# Redesigning a Minibinder for a Plant Phosphatase, Mutation by Mutation

The target is a protein-serine/threonine phosphatase from flowering plants (Mesangiospermae), an enzyme that removes phosphate from proteins; the sequence used may be one domain of it. The binder is a 72-residue minibinder. Every structure and every gain or loss described here is a computed estimate, not a measurement, and whether any of these designs really binds is unknown.

Target sequence: MPCSELIGSGFASEQGGMSTDAIKRAFHATEEEFLHMVKRSWLKQPQIASVGSCCLVGAITDNVLYVANLGDSRAVLGRRGPDGREVVAERLSNDHNVAEEEVRKELTEQHPDDSRIVIYTRGVWRIKGIIQVSRSIGDVYLKKPEFARDPIFRQYVCSIPLKRPVMTAEPSIKEHQLRQQDLFLIFASDGLWEQLTDKAAVDIVFKNPRAGIAKRLVRAALTEAARKREMRYTDIKHIERGSRRNFHDDITVVVVYLDHHKHGVRPNLGNRNSFRFTNAPVDIFSGSSEEVDHHPLRLNLAMDGAVG

Starting design: DDDVDFVVDASNVDADDDGDDDDDEILRVLQAPMARYLPDASDSDLDLVVIIMVTRRNGNPNRSSALVLVRR

Predicted starting complex, target first:
């Protein structure tokens, strides 16, 4: 559909700026736009009904951090400890994964007629034996009956017809007042957190220089993935295309340092409204010389005034 | 009285480098609406926005990316 059919971004202004309700409406609108795309594409590309996405949002305004999470991505705060020599990891998001007992209880209560709403097999909990994530954008085959069946091959995508949606796009949202002890934030996909604990990631950021810190976290995760398979880091890059996914997921990491200033000592910020997109992942296995600033993430353009 | 400056660093790594253009298009379709709806132009410029998306196909992780927006 043409972009002209979209209403502008009036949600935050309607609620008097950023608010929990405004963020929830943004997630709802994103879900609805994706559903419209699925409807247009479904007959030609029925596999689109089983496409979904986790979404993690961090937004800061007026010294308040809002963390909205949908799925398995995670946000962690690095906070200075009481003696000033340690850093403490504080998780700022809730995982939407049926490995969490609270998530399984919620699903069981919502689906009292389905004794197999969550299934434990080979050490892993899954919704109807299919998916570990309990909330997402898309995945309409688990949300709407008309998409639970392939329109051409007439096969159910799910073995049990849906009486009601199994998943939602409702985010979990936390508000956090930024404090002087708050040193940095780590936002990352589950590919990082499958390999690194909250504390391990926070320790790496605290103990190392800022330059290249996100890539350092990625390397630490890949090193751990290789260790679990008793492989060297370089051996992973020689794995046949399409098979590397058996060793690690895609990894996306954003580290935000919080530099606190007293009034009057801060550089003039001026108006710095700008947007920057980060695009397709860089394949760090294609060559060691390409580890230097040639990746497709061009965040330094947006951060010219923020980099010290 | 207290202000906060932000210094941001980010990295993406793909588990496969086969470069499926349809997967990149799906990421863009998901990111663009979120990026449009969150930044309200009501003069209360957001100081920072981070958006991480992780797509899945048939419940299996596929592609991930980040979008970062910083008030300069």
């Amino acid at each position: 559909m043409p972009c002209s059919e979209l209403i502008g971004s009036g949600f935050a202004s309607e609620q008097g700026g950023m608010s929990t309700d405004a963020i929830k409406r943004a997630f709802h609108a994103t879900e609805e736009e994706f559903l419209h795309m699925v409807k247009r594409s479904w007959l030609k590309q029925p596999q689109i009904a089983s496409v979904g996405s986790c979404c993690l949002v961090g937004a800061i305004t007026d010294n308040v951090l809002y963390v909205a999470n949908l799925g398995d991505s995670r946000a962690v705060l690095g906070r200075r400890g009481p003696d000033g020599r340690e850093v403490v990891a504080e998780r700022l998001s809730n995982d939407h994964n049926v490995a969490e007992e609270e998530v399984r209880k919620e699903l069981t209560e919502q689906h009292p007629d389905d004794s197999r709403i969550v299934i434990y097999t080979r050490g892993v909990w899954r919704i109807k034996g299919i998916i570990q994530v309990s909330r997402s954008i898309g995945d309409v085959y688990l949300k709407k009956p008309e998409f639970a069946r392939d329109p051409i091959f007439r096969q159910y995508v799910c073995s049990i017809p849906l009486k009601r949606p199994v998943m939602t796009a409702e985010p979990s949202i936390k508000e956090h007042q930024l404090r002087q002890q708050d040193l940095f934030l780590i936002f990352a996909s589950d590919g990082l957190w499958e390999q690194l604990t909250d504390k391990a990631a926070v320790d790496i950021v605290f103990k190392n220089p800022r330059a290249g810190i996100a890539k350092r976290l990625v390397r630490a995760a890949l090193t751990e993935a290789a260790r679990k398979r008793e492989m060297r880091y370089t051996d992973i890059k020689h794995i046949e295309r399409g098979s590397r996914r058996n060793f690690h997921d895609d990894i996306t990491v954003v580290v935000v340092y919080l530099d606190h200033h007293k009034h009057g000592v801060r550089p003039n910020l001026g108006n710095r409204n700008s947007f920057r997109f980060t695009n397709a992942p860089v394949d760090i296995f294609s060559g060691s010389s390409e580890e230097v600033d040639h990746h497709p993430l061009r965040l330094n353009l947006a951060m010219d005034g923020a980099v010290g | 009285d207290d202000d906060v400056d932000f210094v941001v660093d980010a990295s993406n790594v793909d588990a496969d480098d086969d470069g499926d253009d349809d997967d990149d298009e799906i990421l863009r379709v998901l990111q663009a609406p979120m990026a449009r709806y969150l930044p309200d132009a009501s003069d209360s410029d957001l100081d920072l926005v981070v958006i991480i998306m992780v797509t899945r196909r048939n419940g299996n992780p596929n592609r991930s990316s980040a979008l970062v927006l910083v008030r300069r």

In the starting model, the binder's first strand (Asp3 to Val13) pairs backbone to backbone with the target strand running from Ile251 to His261. Its second strand (Asp47 to Asn58) does the same with the target's Ser50 to Ile60. Between them, the binder's helix lays Leu30, Met34 and Leu38 against the target's helical residues Ile23, Ala26, Phe27 and Phe34. A third strand runs near the target's Arg245 to Thr252 and Ser274 to Thr278. Each trial below changes the running best, which at first is this design.

## Trial 1: A15H/R56E/R57Q

A15H sits in a loop, R56E and R57Q at the end of the second strand. Together they leave predicted binding about level, so the starting design remains the running best. Ala15 touches the target's Arg245, His248 and Asp249; His15 gives up that packing but adds a side-chain hydrogen bond to Asp250. Arg56 forms a salt bridge with the target's Asp72, whereas Glu56 loses it and lies near Asp139, another acid. Gln57 still touches Val51. The new polar contact at 15 may offset the lost charge pair.

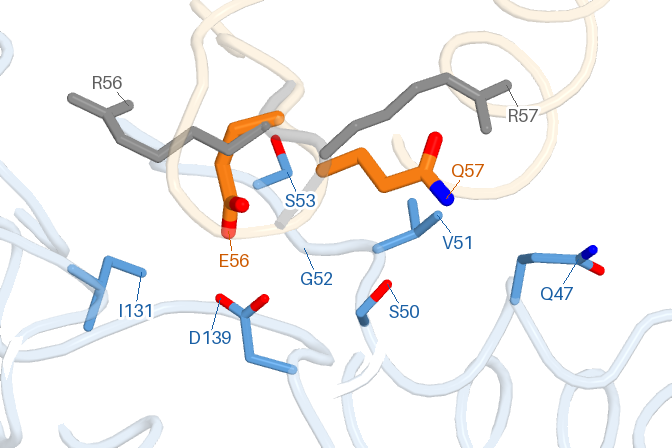
Close-up of R56E/R57Q, with the old side chains in gray, the new ones in orange and target residues including Ser50, Val51 and Asp139 in blue. Throughout, dashed lines are the polar contacts of just the one model drawn; some don't hold up in repeat predictions, and the text doesn't count them.

## Trial 2: D40P/L67V

D40P falls near the end of the helix and L67V in the third strand. The modelled interface deteriorates, and the running best stands. Asp40 has no steady partner, and Pro40 merely comes near the target's Gly16. Leu67 rests on the target's Phe277, a contact Val67 loses, perhaps because valine is smaller. The binder also settles differently, losing Arg56's salt bridge with Asp72, so the two mutations cannot be judged separately.

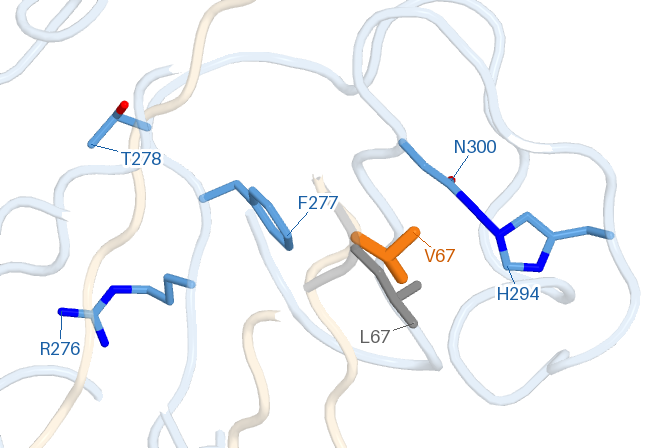
Close-up of L67V with the target's Arg276, Phe277 and Thr278 among the residues drawn.

## Trial 3: A10F/V29D

A10F lies mid-way along the first strand, V29D on the helix. The combination is predicted to bind about as well as before, and the running best is kept. Ala10 touches the target's Val254; Phe10 keeps that contact and adds Thr278 and Pro296. Val29 packs against the target's Met37, which Asp29 only grazes. A larger aromatic surface at 10 may compensate for a charge placed beside greasy Met37.

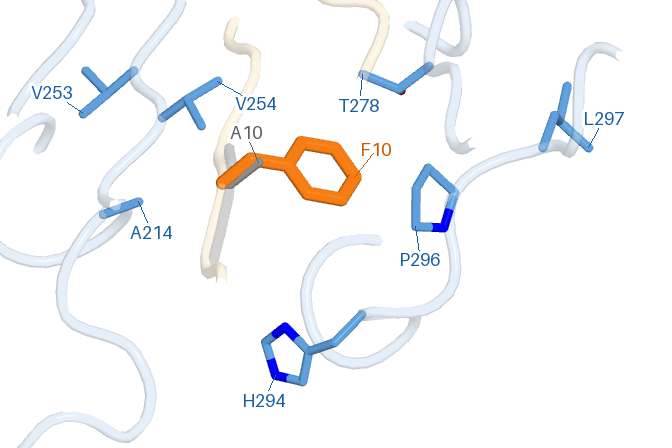
Close-up of A10F with the target's Val254, Thr278 and Pro296 among the residues drawn.

## Trial 4: D5Y/M34Q

D5Y is in the first strand and M34Q at the centre of the helix. This pair is predicted to diminish binding, so neither mutation is carried forward. Asp5 forms a salt bridge with the target's Arg266 and a side-chain hydrogen bond to His261. Tyr5 keeps the backbone pairing with Asp259 and still touches His261, but both polar links go. Met34 nestles among the target's Ala26, Phe27, Thr30, Cys55 and Val57; Gln34 retains only Cys55. Losing a charge pair and a greasy contact together plausibly explains the drop, though not each one's share.

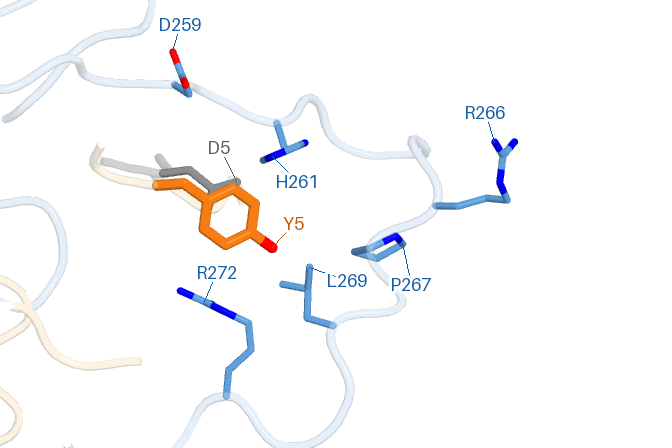
Close-up of D5Y with the target's Asp259, His261 and Arg266 among the residues drawn.

## Trial 5: I52E/L67F

I52E is in the second strand, L67F in the third. Predicted binding barely moves, and the running best stays put. Ile52 packs against the target's Leu56, Phe187, Ala188 and Thr252. Glu52 keeps the backbone pairing with Leu56 and contact with Thr252, meets Ser189 and gains a side-chain hydrogen bond to Ser73. Phe67 trades the target's Phe277 for Arg276. Glutamate may be tolerated at 52 because it finds a polar partner.

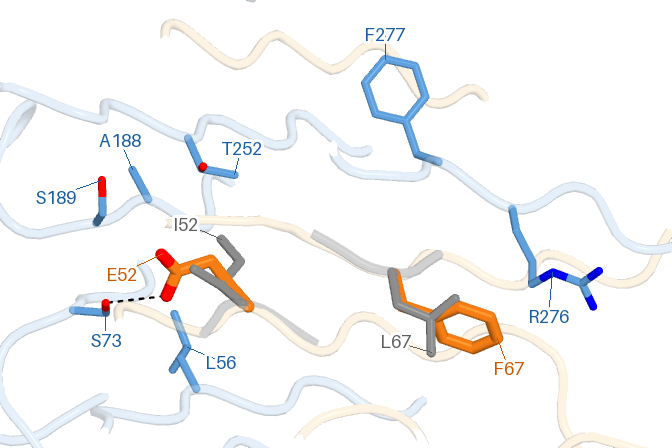
Close-up of I52E/L67F with the target's Ser73, Ser189, Arg276 and Phe277 among the residues drawn.

## Trial 6: I26V/L46M/V54I

These are three swaps of one hydrophobic residue for another: I26V on the helix, L46M in a loop and V54I in the second strand. The modelled interface gets worse, and the changes are dropped. Yet Val26 still touches the target's Val51, Met46 exchanges Thr61 for Met18, and Ile54 keeps Ser189 while adding Cys54. Some contacts elsewhere fade, including Asp3 with the target's Arg266, but nothing here clearly explains the result.

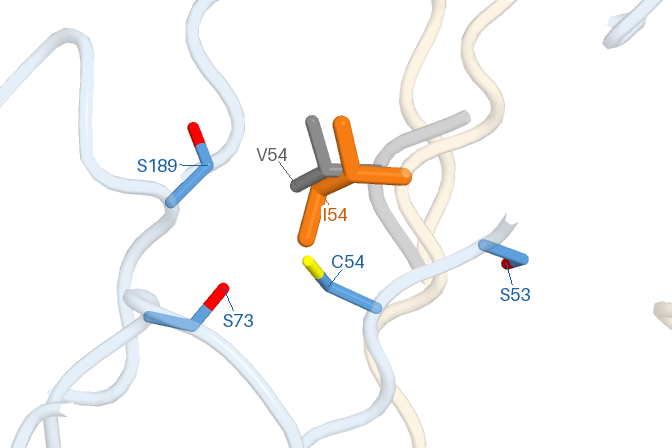
Close-up of V54I with the target's Ser53, Cys54, Ser73 and Ser189.

## Trial 7: D1Q/N12Q/V50S

D1Q is at the loose start of the chain, N12Q in the first strand and V50S in the second. The computed outcome is a near tie, leaving the running best in place. Asn12 makes a side-chain hydrogen bond to the target's Thr252; Gln12 bonds to Asn279 instead. Ser50 keeps its backbone pairing with Gly58 and its touch on Phe187 but loses Val254. The pose shifts, and Val13 gains contact with Leu222 and Ile251, which may make up for the smaller, more polar serine.

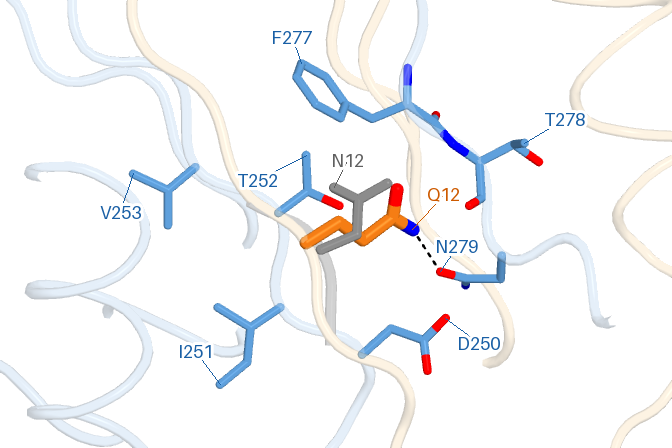
Close-up of N12Q with the target's Thr252, Thr278 and Asn279 among the residues drawn.

## Trial 8: D14Y/S65G

D14Y sits in the loop after the first strand, S65G in the third strand. The pair is predicted to boost binding, and this design becomes the running best. Asp14 touches the target's Pro281 but lies close to Asp250, a like charge. Tyr14 packs against Asp250, Ala280 and Pro281, and its side chain hydrogen-bonds to the backbone of Asn279. Gly65 keeps the backbone hydrogen bond to Thr252 that Ser65 makes. Removing an acid from beside an acid is a likely reason for the gain, although no trial tests D14Y alone.

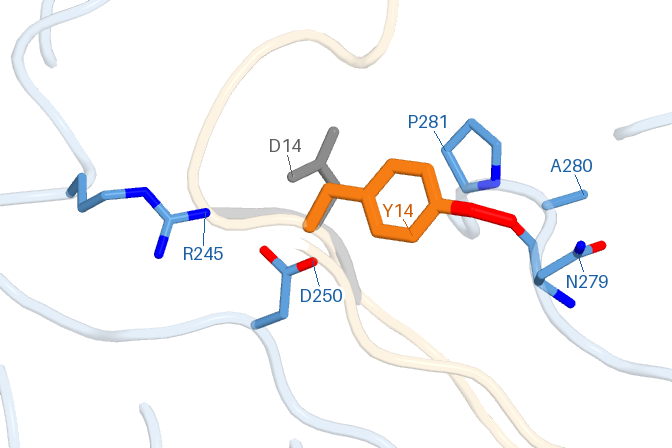
Close-up of D14Y with the target's Arg245, Asp250, Asn279, Ala280 and Pro281.

## Trial 9: P33T/P39L/V70E

P33T and P39L are both on the helix, and V70E is near the end of the third strand. The modelled interface improves again, and all three join the running best. The contacts do not show why. Thr33 touches the target's Thr30 and Glu33 just as Pro33 does, and position 39 has no steady partner before or after. Glu70 even loses Val70's backbone pairing with the target's Ser274. Elsewhere, Ser42 and Leu46 gain the target's Met18. Since proline fits poorly within helices, a better-formed helix is one possible reason.

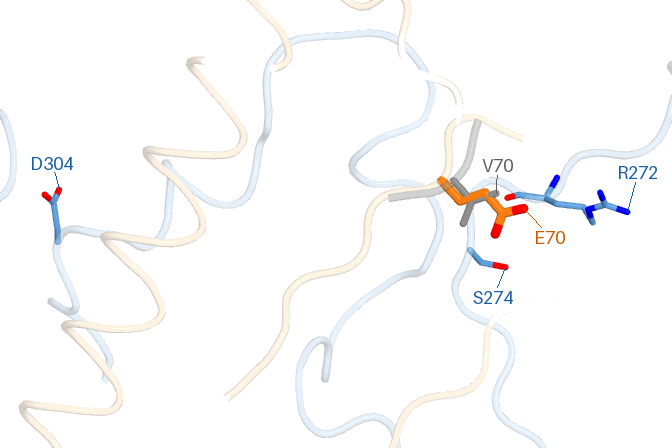
Close-up of V70E with the target's Arg272, Ser274 and Asp304.

## Trial 10: L30D/L38Q

Both mutations are on the helix face that meets the target. Predicted binding falls sharply, and the running best is unchanged. Leu30 packs against the target's Phe34 and Ile137; Asp30 has no steady contact. Leu38 sits among Ile23, Ala26 and Val57, while Gln38 touches only Phe275. The whole pose moves, and the loop at Tyr14 and Ala15 loses backbone hydrogen bonds to Arg244 and Arg245. Putting a charge and a polar group where the target offers greasy surface probably accounts for much of this.

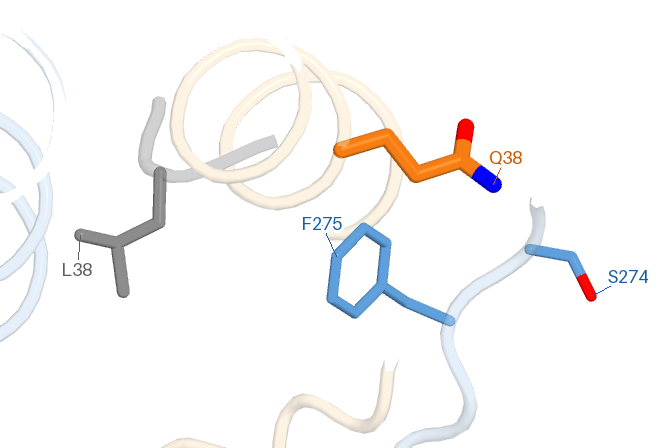
Close-up of L38Q with the target's Ser274 and Phe275, the old binder laid onto the new pose.

## Trial 11: A10M/I26T/L69V

A10M is in the first strand, I26T on the helix and L69V in the third strand. The trio is predicted to weaken binding, so the running best holds. Met10 reaches more of the target than Ala10 does, adding Arg276, Phe277 and Thr278 to Val254, and Val69 gains Phe275. Thr26, however, loses Ile26's light contacts with Met37, Ile48 and Val51. The pose shifts too, costing Tyr14's backbone hydrogen bond to Arg244. A more polar residue at 26 may contribute, but the trial does not isolate it.

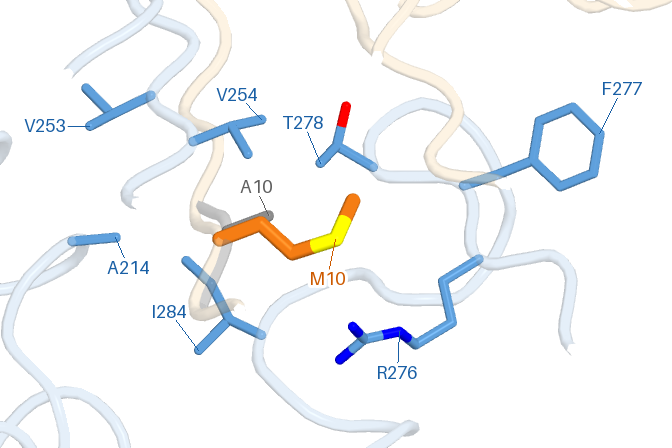
Close-up of A10M with the target's Val254, Arg276, Phe277 and Thr278 among the residues drawn.

## Trial 12: V29F/V49L/N62T

V29F is on the helix, V49L in the second strand and N62T in the third. The prediction is no real change, and the running best carries on. Phe29 keeps the target's Met37 and adds Glu33 and Phe34; Leu49 gains Ala59. Thr62 preserves the backbone hydrogen bond to Arg245. Meanwhile Leu30 loses Ile137 and Ile51 loses Val57, so the bulkier side chains may gain contacts only at their neighbours' expense.

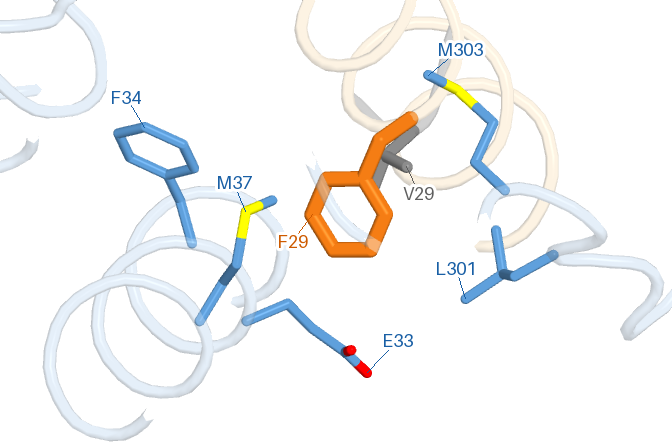
Close-up of V29F with the target's Glu33, Phe34 and Met37 among the residues drawn.

## Trial 13: A10M/N62T

A10M and N62T both return, now as a pair. The modelled interface deteriorates, and neither is kept. Met10 again holds the target's Val254 and adds Thr278 and Pro281. Thr62 this time loses the backbone hydrogen bond to Arg245, and Leu38 loses Val57. The extra contacts at 10 do not bring a better prediction, and size alone is a poor explanation, because A10F came out neutral in its own pairing.

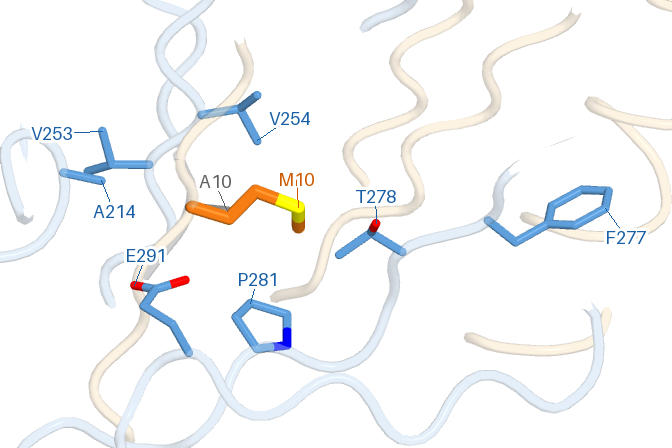
Close-up of A10M with the target's Val254, Thr278 and Pro281 among the residues drawn.

## Trial 14: A32F/D43P

A32F is on the helix and D43P in the loop after it. Predicted binding is about equal, and the running best is retained. Ala32 only brushes the target's Leu297, and Phe32 finds no steady contact. Pro43 moves from the neighbourhood of Gly16 to that of Phe275. Both positions lie at the margin of the interface, which may be why changing their size matters little.

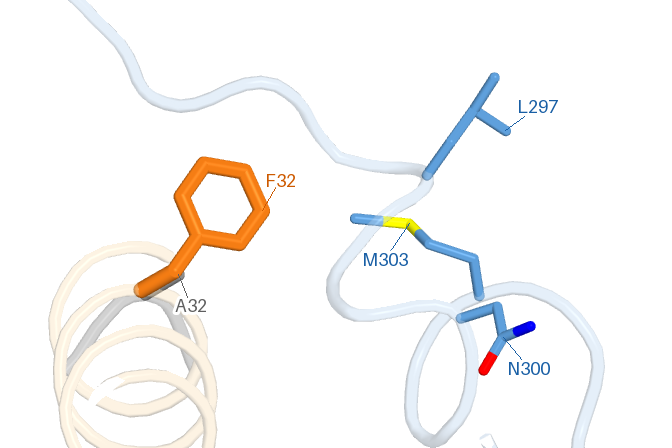
Close-up of A32F with the target's Leu297, Asn300 and Met303.

## The final design

The best design overall is the one from trial 9, carrying D14Y/S65G and P33T/P39L/V70E. Its predicted binding is far better than the starting design's.

Final design: DDDVDFVVDASNVYADDDGDDDDDEILRVLQATMARYLLDASDSDLDLVVIIMVTRRNGNPNRSGALVLERR

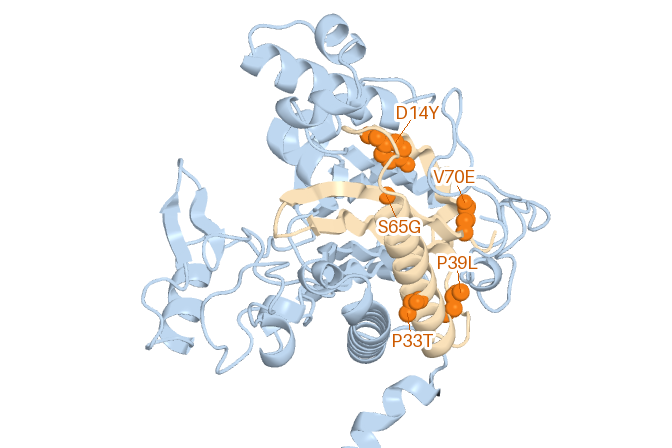
The whole final complex, with the target in pale blue, the binder in pale orange and the side chains that differ from the start as orange spheres.

## What this target wants from a binder

The predictions favor a binder that pairs strands with both exposed target edges, Ile251 to His261 and Ser50 to Ile60, and lays a greasy helix between them. On that helix, positions 30 and 38 want hydrophobic side chains: making both polar brings the largest predicted loss. Met34 likely belongs with them, though its only test was shared with D5Y. Position 29 is more forgiving, as Asp and Phe both appear in neutral trials.

At position 14, beside the target's Asp250, an aromatic residue looks better than an acid. Asp5 suits the target's His261 and Arg266, with the same caveat about its shared trial. Position 10 is best left small: methionine sits in two losing combinations, and phenylalanine brings no gain. Position 52 accepts glutamate in a neutral trial, so not every greasy contact is essential.

Avoid acids next to the target's acids, polar groups against its greasy helix, and, more tentatively, prolines within the binder's helix. Above all, more contact is not automatically better: Met10 touches more of the target, yet both designs carrying it are predicted to be worse.